The starting design is a helical minibinder of 88 residues: SKEAERLLKEAKKKLKEAVKEGKEKGYSDEETIEKMREAVKEVFKGTGQEVPAVKIFDMVFSGQDYDYEKIIEDTLDELADALKKLEQ

Its target is a PF04237 family protein from Leptospira, or possibly one domain of it: MIQIHTNNPLFEPVRQFCLSLPFVTEDIKWEKDLVFSVHNKMFYVTMTEEPFTLSFKCSPQDAELLVQKKGIIPAPYLARYDWVQCENLKTLSFKELQKRIQNSYQLVWDKLPAKLKKVNQ

Structure prediction before any mutation:
């Protein structure tokens, strides 16, 4: 189990929401990032320490709208794939962040090979 | 800059070599991706840009299916942009 030491009360609830989704794994990558993937394709990335800058995939329309909000920019390296980056865990409300994580998961899930999408086999 | 151009040229060469090796030796897609990742790591080792360069590769790969040519192209584009910003 990956151990993240923090006093930020929003970190663990968001992490557990990601882990509640089917076939999700978490890994530490690039020294300071906690990466959540479904069948080895990332859908949510956050720092392992404050300010817990975070990124997720959007539809092209949502990416264009979200980057107009204060604290949200096109994600470095991933903007061409419609990822956005929020500066911290309070940039979006907890409820909206969960919605965005779910949508990112679904976008990534929808592009997986059909063989990997067989839940009851 | 000359250093950026050198790094990009070397990265392109090493990435293409990794794909060729995977094809010749019958590596799985996952094994080929790992070789490509190590190629990026080796090119940028000692430059102060190893971790960011590997992050760029991993993120580009995550946005793609196993289209090695596109992965190489997008990785080099993002590396070029990142290196250009350091010169500013």
């Amino acid at each position: 189990m990956i151990q993240i030491h923090t006093n930020n009360p929003l970190f663990e609830p968001v992490r557990q929401f990601c882990l509640s989704l089917p076939f999700v794994t978490e890994d530490i990558k690039w020294e300071k990032d906690l990466v959540f993937s479904v069948h080895n394709k990332m859908f949510y990335v956050t720092m392992t320490e404050e300010p817990f800058t975070l990124s997720f995939k959007c539809s092209p329309q949502d990416a264009e709208l979200l980057v107009q909000k204060k604290g949200i920019i096109p994600a470095p390296y991933l903007a061409r794939y419609d990822w956005v980056q929020c500066e911290n865990l309070k940039t979006l409300s907890f409820k909206e962040l969960q919605k965005r994580i779910q949508n990112s998961y679904q976008l990534v899930w929808d592009k997986l090979p059909a063989k990997l999408k067989k839940v009851n086999q | 800059s000359k250093e950026a151009e050198r790094l990009l040229k070397e990265a392109k060469k090493k990435l293409k070599e990794a794909v060729k090796e995977g094809k010749e030796k019958g590596y799985s897609d996952e094994e080929t991706i790992e070789k490509m990742r190590e190629a990026v790591k080796e090119v940028f080792k000692g430059t102060g840009q190893e971790v960011p360069a590997v992050k760029i590769f991993d993120m580009v790969f995550s946005g793609q299916d196993y289209d090695y040519e596109k992965i190489i192209e997008d990785t080099l584009d993002e590396l070029a942009d990142a290196l250009k910003k350091l010169e500013q």

All structures and binding effects described here are computed, not measured.

The binder rests mainly on helix 3. Val51, Lys55 and Asp58 gather around target Trp30, and Lys55 forms a salt bridge with target Asp33. Met59 lies among target Trp30, Met42, Tyr77 and Leu78, while Phe61, Ser62 and the loop residue Gln64 hydrogen-bond to the target strand carrying Lys41 and Met42. From helix 4, Asp74 and Glu78 pair with target Arg80. Each mutant is built on the running best, initially this design, and residues belong to the binder unless marked as the target's.

Problem 1. Is complex formation favoured or disfavoured by V51M/D58K?

Solution. It is predicted to be strongly disfavoured. Val51 originally lies against target Trp30 and Glu31, and Asp58 hydrogen-bonds to that tryptophan. Lysine cannot accept such a bond and methionine needs more room, but the mutant cannot be placed reliably on the target, so either explanation is conjecture. The starting design stays.

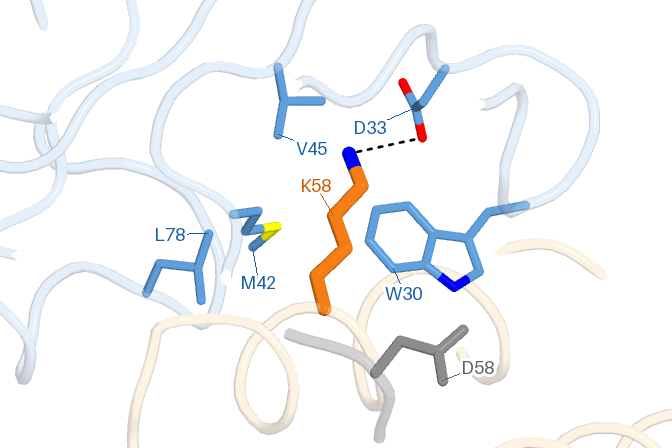
D58K beside target Trp30, Asp33 and Met42, with the old side chain gray, the new one orange and target residues blue. The close-ups each come from a single predicted structure, whose polar contacts are dashed; the text follows the consensus of the predictions, so the two can differ.

Problem 2. There is budget only for mutants that improve binding. Does P52E/A82Y qualify?

Solution. It qualifies; predicted binding rises sharply. Neither Pro52 in helix 3 nor Ala82 in helix 4 has a lasting contact with the target. Glu52 now hydrogen-bonds to target Tyr77 and rests against it, while Tyr82 grazes the same residue. The glutamate looks the larger contributor, and removing a proline may also steady the helix, though neither change is tested alone. This mutant becomes the running best.

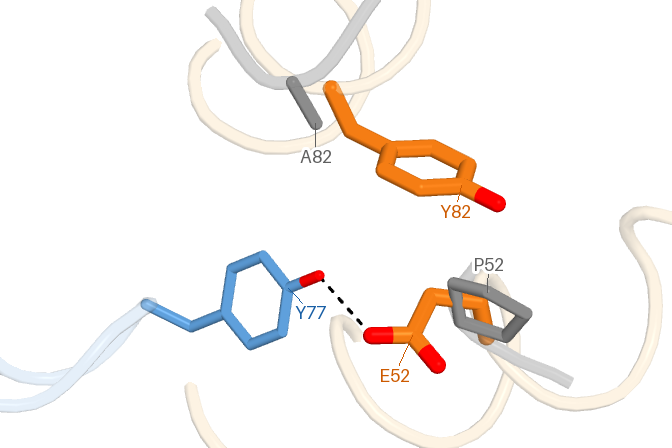
P52E/A82Y with target Tyr77.

Problem 3. Characterise the binding outcome of K23E.

Solution. Predicted binding is essentially unchanged. Position 23 is in helix 1, where neither side chain engages the target, which probably explains why reversing the charge matters so little. The change is not kept.

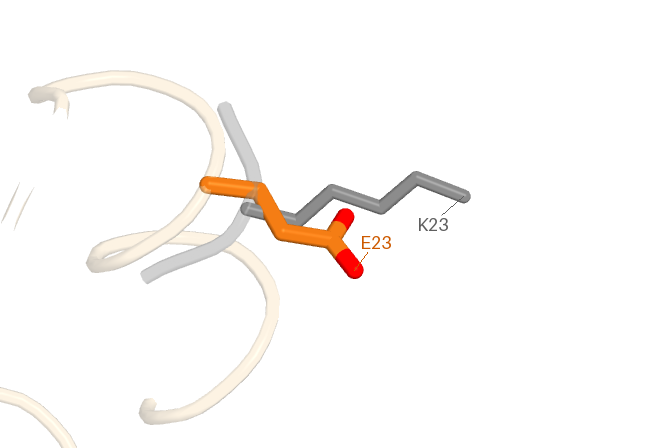
K23E, with no target residue near enough to draw.

Problem 4. How is binding affected by K55T/S62A?

Solution. Very negatively, in the prediction. Thr55 still touches target Trp30 but cannot replace the salt bridge to target Asp33. Ala62 stays against target Met42 without the hydroxyl that bonded to its backbone. Val51 also loses its contacts, and Met59 parts from target Met42. Losing polar anchors seems to loosen helix 3, and both changes are dropped.

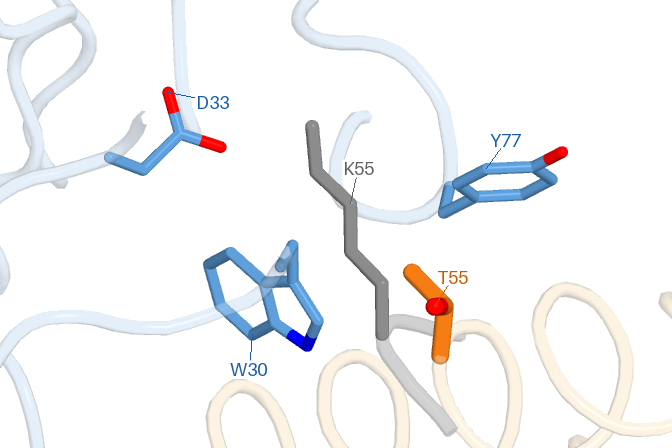
K55T with target Trp30, Asp33 and Tyr77.

Problem 5. Does F61L favour or disfavour complex formation?

Solution. Neither; modelled formation is about the same. Phe61 leans on target Lys41 and bonds to it through the binder's backbone, whereas Leu61 hardly reaches it. Those contacts appear to add little overall. The running best stands.

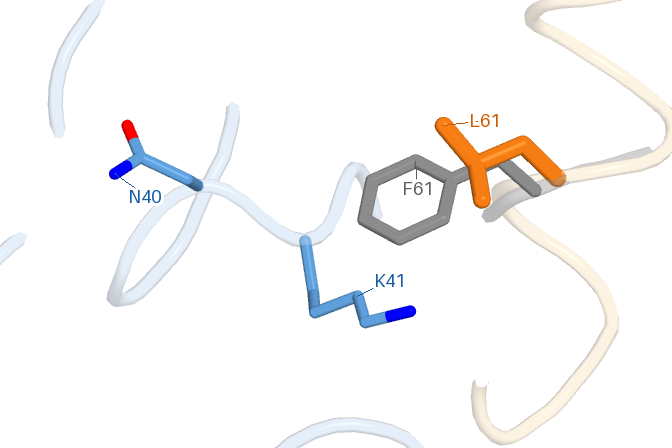
F61L with target Asn40 and Lys41.

Problem 6. If only improved binding earns a place, does D58G/E78W earn one?

Solution. It does not; predicted binding goes down. Gly58 gives up the hydrogen bond and most of the packing with target Trp30, and glycine tends to weaken helices. Trp78 keeps contact with target Tyr77 but loses the salt bridge to target Arg80. Although Asp77 settles against that arginine, Met59 loses its contact with target Met42 and Ser62 its bond there. Either change could be responsible, and neither is kept.

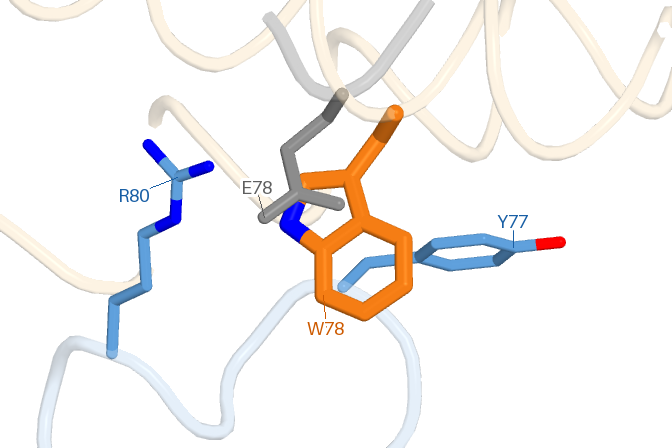
E78W with target Tyr77 and Arg80.

Problem 7. Describe the binding outcome of E52D/E78D.

Solution. Binding is predicted to be greatly impaired. Each side chain keeps its charge but is one carbon shorter. Asp52 no longer holds target Tyr77, and Asp78 retains the salt bridge to target Arg80 while losing its packing against both residues. Asp77 also loses its bridge to that arginine, and a new contact between Tyr66 and target Pro113 does not compensate. Reach seems to matter as well as charge, and the glutamates stay.

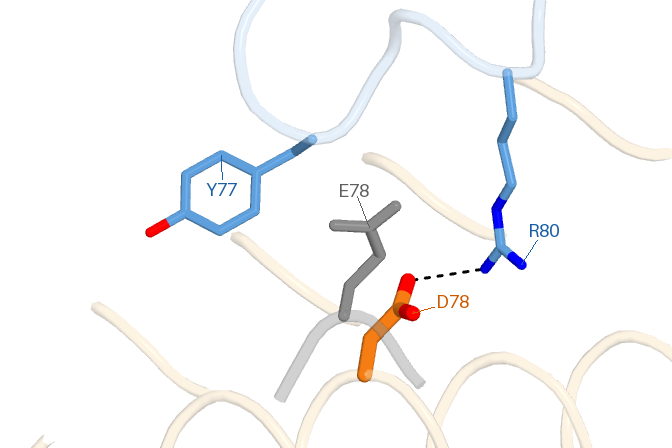
E78D with target Tyr77 and Arg80.

Problem 8. How does binding respond to F61A/Q64L?

Solution. Positively, by computation. Ala61 barely meets target Lys41, and Leu64 trades the glutamine's hydrogen bonds with target Lys41 and Tyr81 for packing against that tyrosine. Ser62 also loses its bond to target Met42. A nonpolar side chain on the aromatic ring may be worth more than these polar bonds, which compete with water, but the two changes cannot be credited separately. This is the new running best.

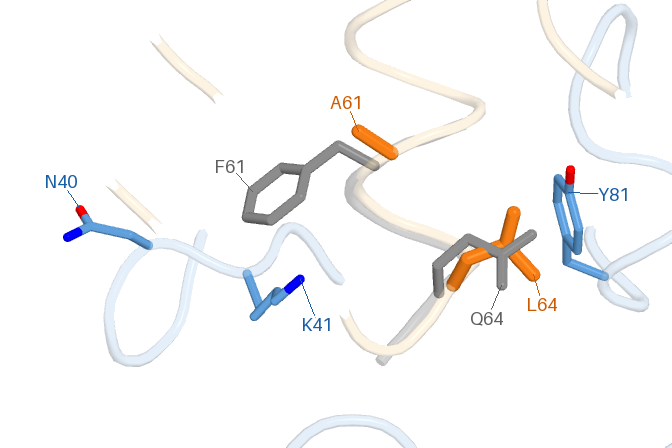
F61A/Q64L with target Asn40, Lys41 and Tyr81.

Problem 9. Is complex formation favoured or disfavoured by K55N?

Solution. Heavily disfavoured, the prediction says. Asn55 remains against target Trp30 but, being short and neutral, forms no salt bridge with target Asp33. Val51 and Glu52 lose packing too, although Glu78 gains some on target Arg80. This lone change suggests that the lysine's bridge holds the neighbouring turn of helix in place. Lys55 is retained.

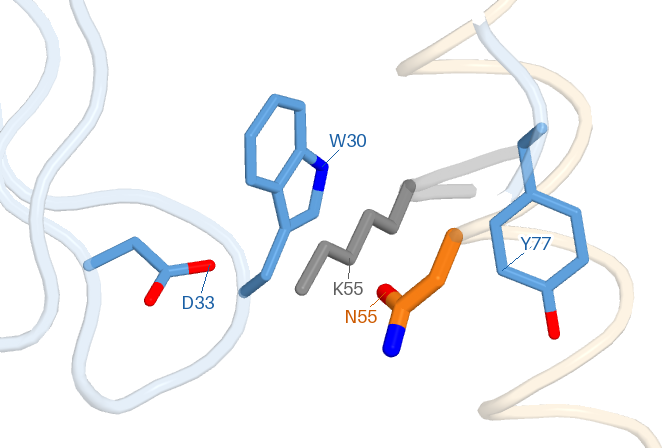
K55N with target Trp30, Asp33 and Tyr77.

Problem 10. The budget covers only stronger binders. Does I56L/E78S qualify?

Solution. It does not; expected binding falls steeply. Leu56 touches target Tyr77 as isoleucine does. Ser78, however, leaves that ring and offers target Arg80 a hydrogen bond in place of a salt bridge, while Asp77 loses its own bridge. Weaker charge pairing plausibly outweighs the relief of Lys70 no longer lying near the arginine, though leucine's shape may also count. The mutant is set aside.

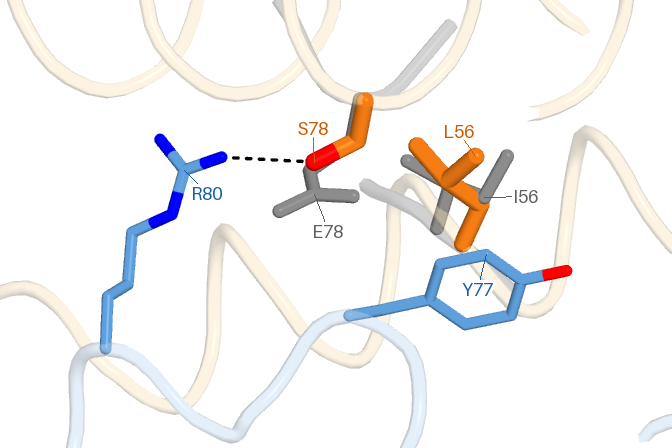
I56L/E78S with target Tyr77 and Arg80.

Problem 11. Characterise the effect of M59F/E78N on binding.

Solution. Modelled binding is severely impaired. Phe59 has the same target neighbours as methionine, and Asn78 keeps target Tyr77 but loses the salt bridge to target Arg80. That bridge is the visible loss, yet a rigid ring might also fit less comfortably than flexible methionine. Neither change carries forward.

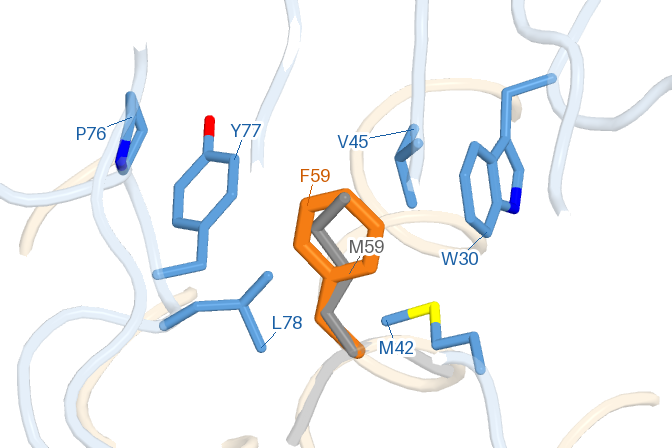
M59F among target Trp30, Met42, Tyr77 and Leu78.

Problem 12. How is binding affected by V51I/D58E?

Solution. Hardly at all, as predicted binding goes. Ile51 covers target Trp30 and Glu31 as valine does. Glu58 preserves the hydrogen bond to that tryptophan and adds a salt bridge to target Lys29, while Ala61, Ser62 and Tyr66 pick up contacts at target Lys41 and Met42. Conserved chemistry may explain the tolerance, but the contacts do not explain the lack of gain. The running best holds.

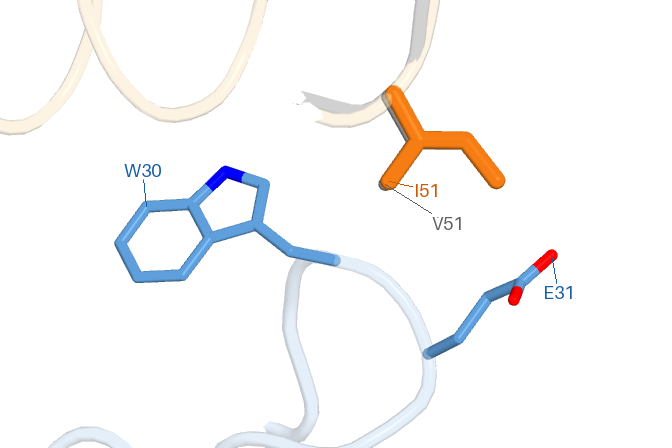
V51I with target Trp30 and Glu31.

Problem 13. Does E30I make the cut if binding must improve?

Solution. It does not; computed binding is flat. Whether glutamate or isoleucine, this helix 2 residue only brushes target Asn40. The extra contacts of Ala61, Ser62 and Tyr66 appear here too, again without evident benefit, and the change is left behind.

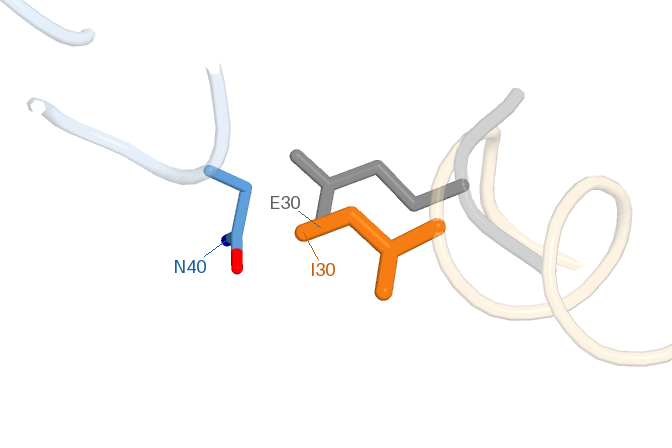
E30I with target Asn40.

Problem 14. Does K55L/Y82L favour or disfavour the complex?

Solution. It is predicted to disfavour it strongly. Leu55 lies against target Trp30 and Tyr77 but leaves target Asp33 without its partner, and Leu82 loses the tyrosine's faint touch on target Tyr77. Hydrogen bonds regained by Ala61 and Ser62 do not rescue it. The missing salt bridge, shared with Thr55 and Asn55, is the likeliest cause, though position 82 may contribute. The mutant is dropped.

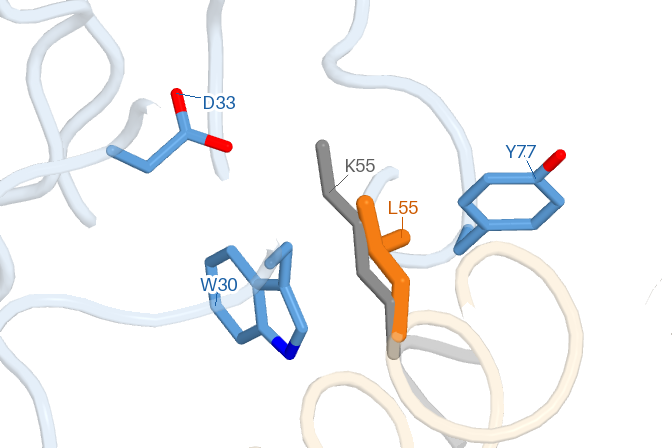
K55L with target Trp30, Asp33 and Tyr77.

Problem 15. Characterise the binding outcome of G63Q.

Solution. Predicted binding is improved. Gly63, at the end of helix 3, scarcely meets target Tyr81. Glutamine extends along target Leu78, Tyr81 and Trp83, and hydrogen-bonds to target Lys57 and Trp83. Val60 also comes against target Tyr81, while Ser62 eases off target Met42. The side chain apparently fills vacant space with nonpolar walls and polar partners for its amide tip. This mutant becomes the running best.

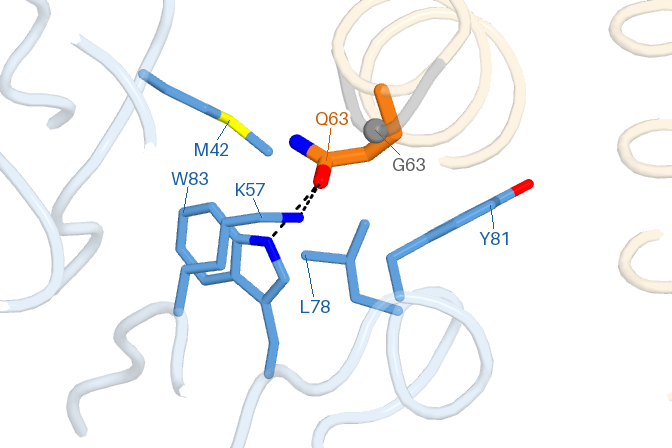
G63Q with target Lys57, Leu78, Tyr81 and Trp83.

Problem 16. What does S62N do to binding?

Solution. Very little, in the prediction. Ser62 now only skims target Lys41 and Met42. Asn62 packs against both and makes hydrogen bonds along target Asn40 to Met42, but Val60 loses contact with target Tyr81. The gains and the loss may cancel, and serine stays.

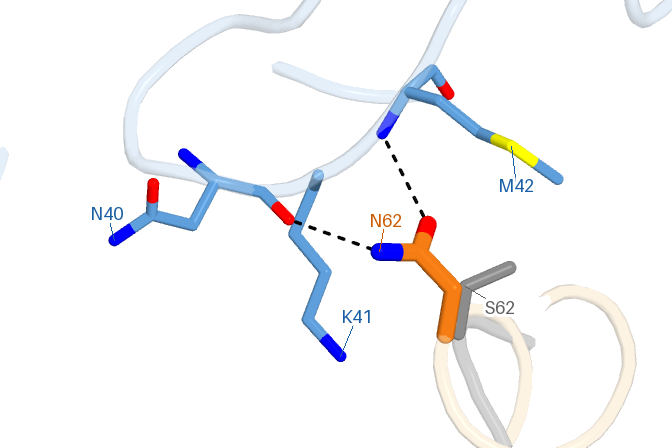
S62N with target Asn40, Lys41 and Met42.

Problem 17. Is complex formation favoured or disfavoured by V51Y/M59Y?

Solution. It is computed to be greatly disfavoured. Val51 and Met59 both rest on target Trp30, with the methionine in the middle of the nonpolar patch. Bulky tyrosines with polar tips may crowd these sites, but no dependable bound arrangement emerges to confirm it. The running best is kept.

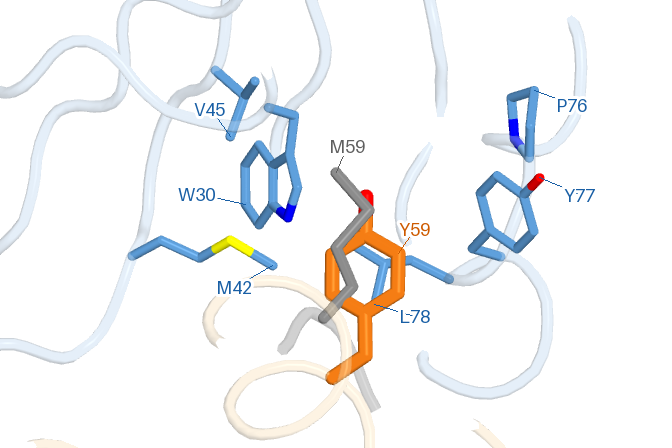
M59Y with target Trp30, Met42, Tyr77 and Leu78.

Problem 18. With budget only for improved binding, does I56K qualify?

Solution. It does not; predicted binding drops sharply. Lys56 still lies against target Tyr77 and even adds a hydrogen bond to it, so the contacts alone do not explain the result. Partly burying a charge where isoleucine sat may cost more than the bond returns. Ile56 stays.

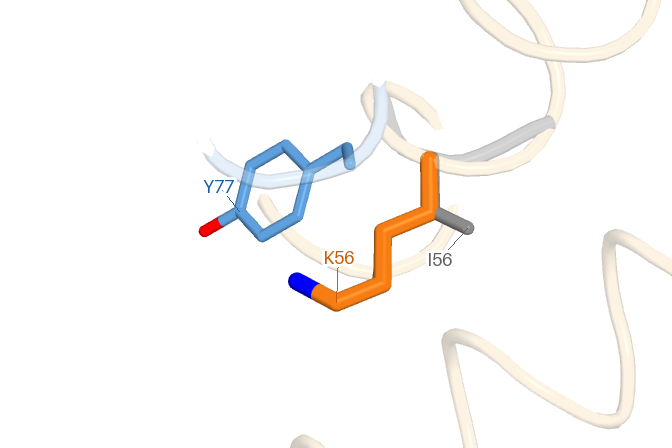
I56K with target Tyr77.

The best design overall is the mutant from Problem 15, which carries P52E/F61A/G63Q/Q64L/A82Y. It has a confidently modelled interface and is predicted to bind far better than the start.

Its sequence is: SKEAERLLKEAKKKLKEAVKEGKEKGYSDEETIEKMREAVKEVFKGTGQEVEAVKIFDMVASQLDYDYEKIIEDTLDELADYLKKLEQ

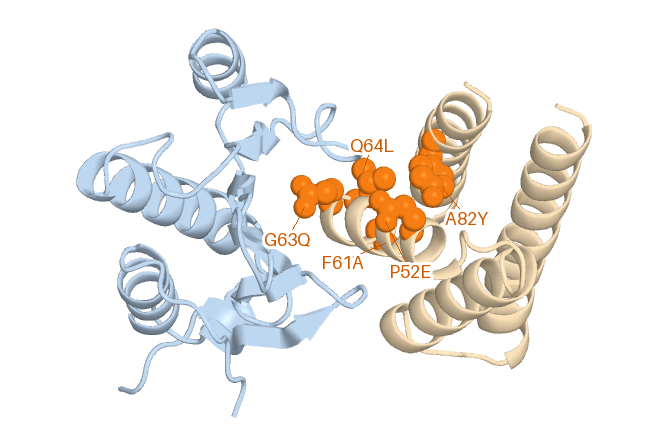
The final complex, with the target pale blue, the binder pale orange and side chains that differ from the start as orange spheres.

Against this target, the predictions favour a helix 3 that covers the nonpolar surface around target Trp30 and Tyr77. That means valine or isoleucine at 51, isoleucine at 56 and methionine at 59, secured by Lys55 pairing with target Asp33, Glu52 reaching target Tyr77 and an acidic residue at 58 bonding to target Trp30. At the helix's end they favour Gln63 reaching target Lys57 and Trp83, and Leu64, introduced together with Ala61, on target Tyr81. On helix 4 they favour Asp74, Asp77 and Glu78 around target Arg80.

The clearest things to avoid are removing Lys55 and placing a lysine at 56. Paired changes also caution against shortening the glutamates at 52 and 78, removing the charge at 78, putting glycine or lysine at 58, or putting aromatic rings at 51 and 59. Extra hydrogen bonds along target Asn40 to Met42 bring no clear predicted gain.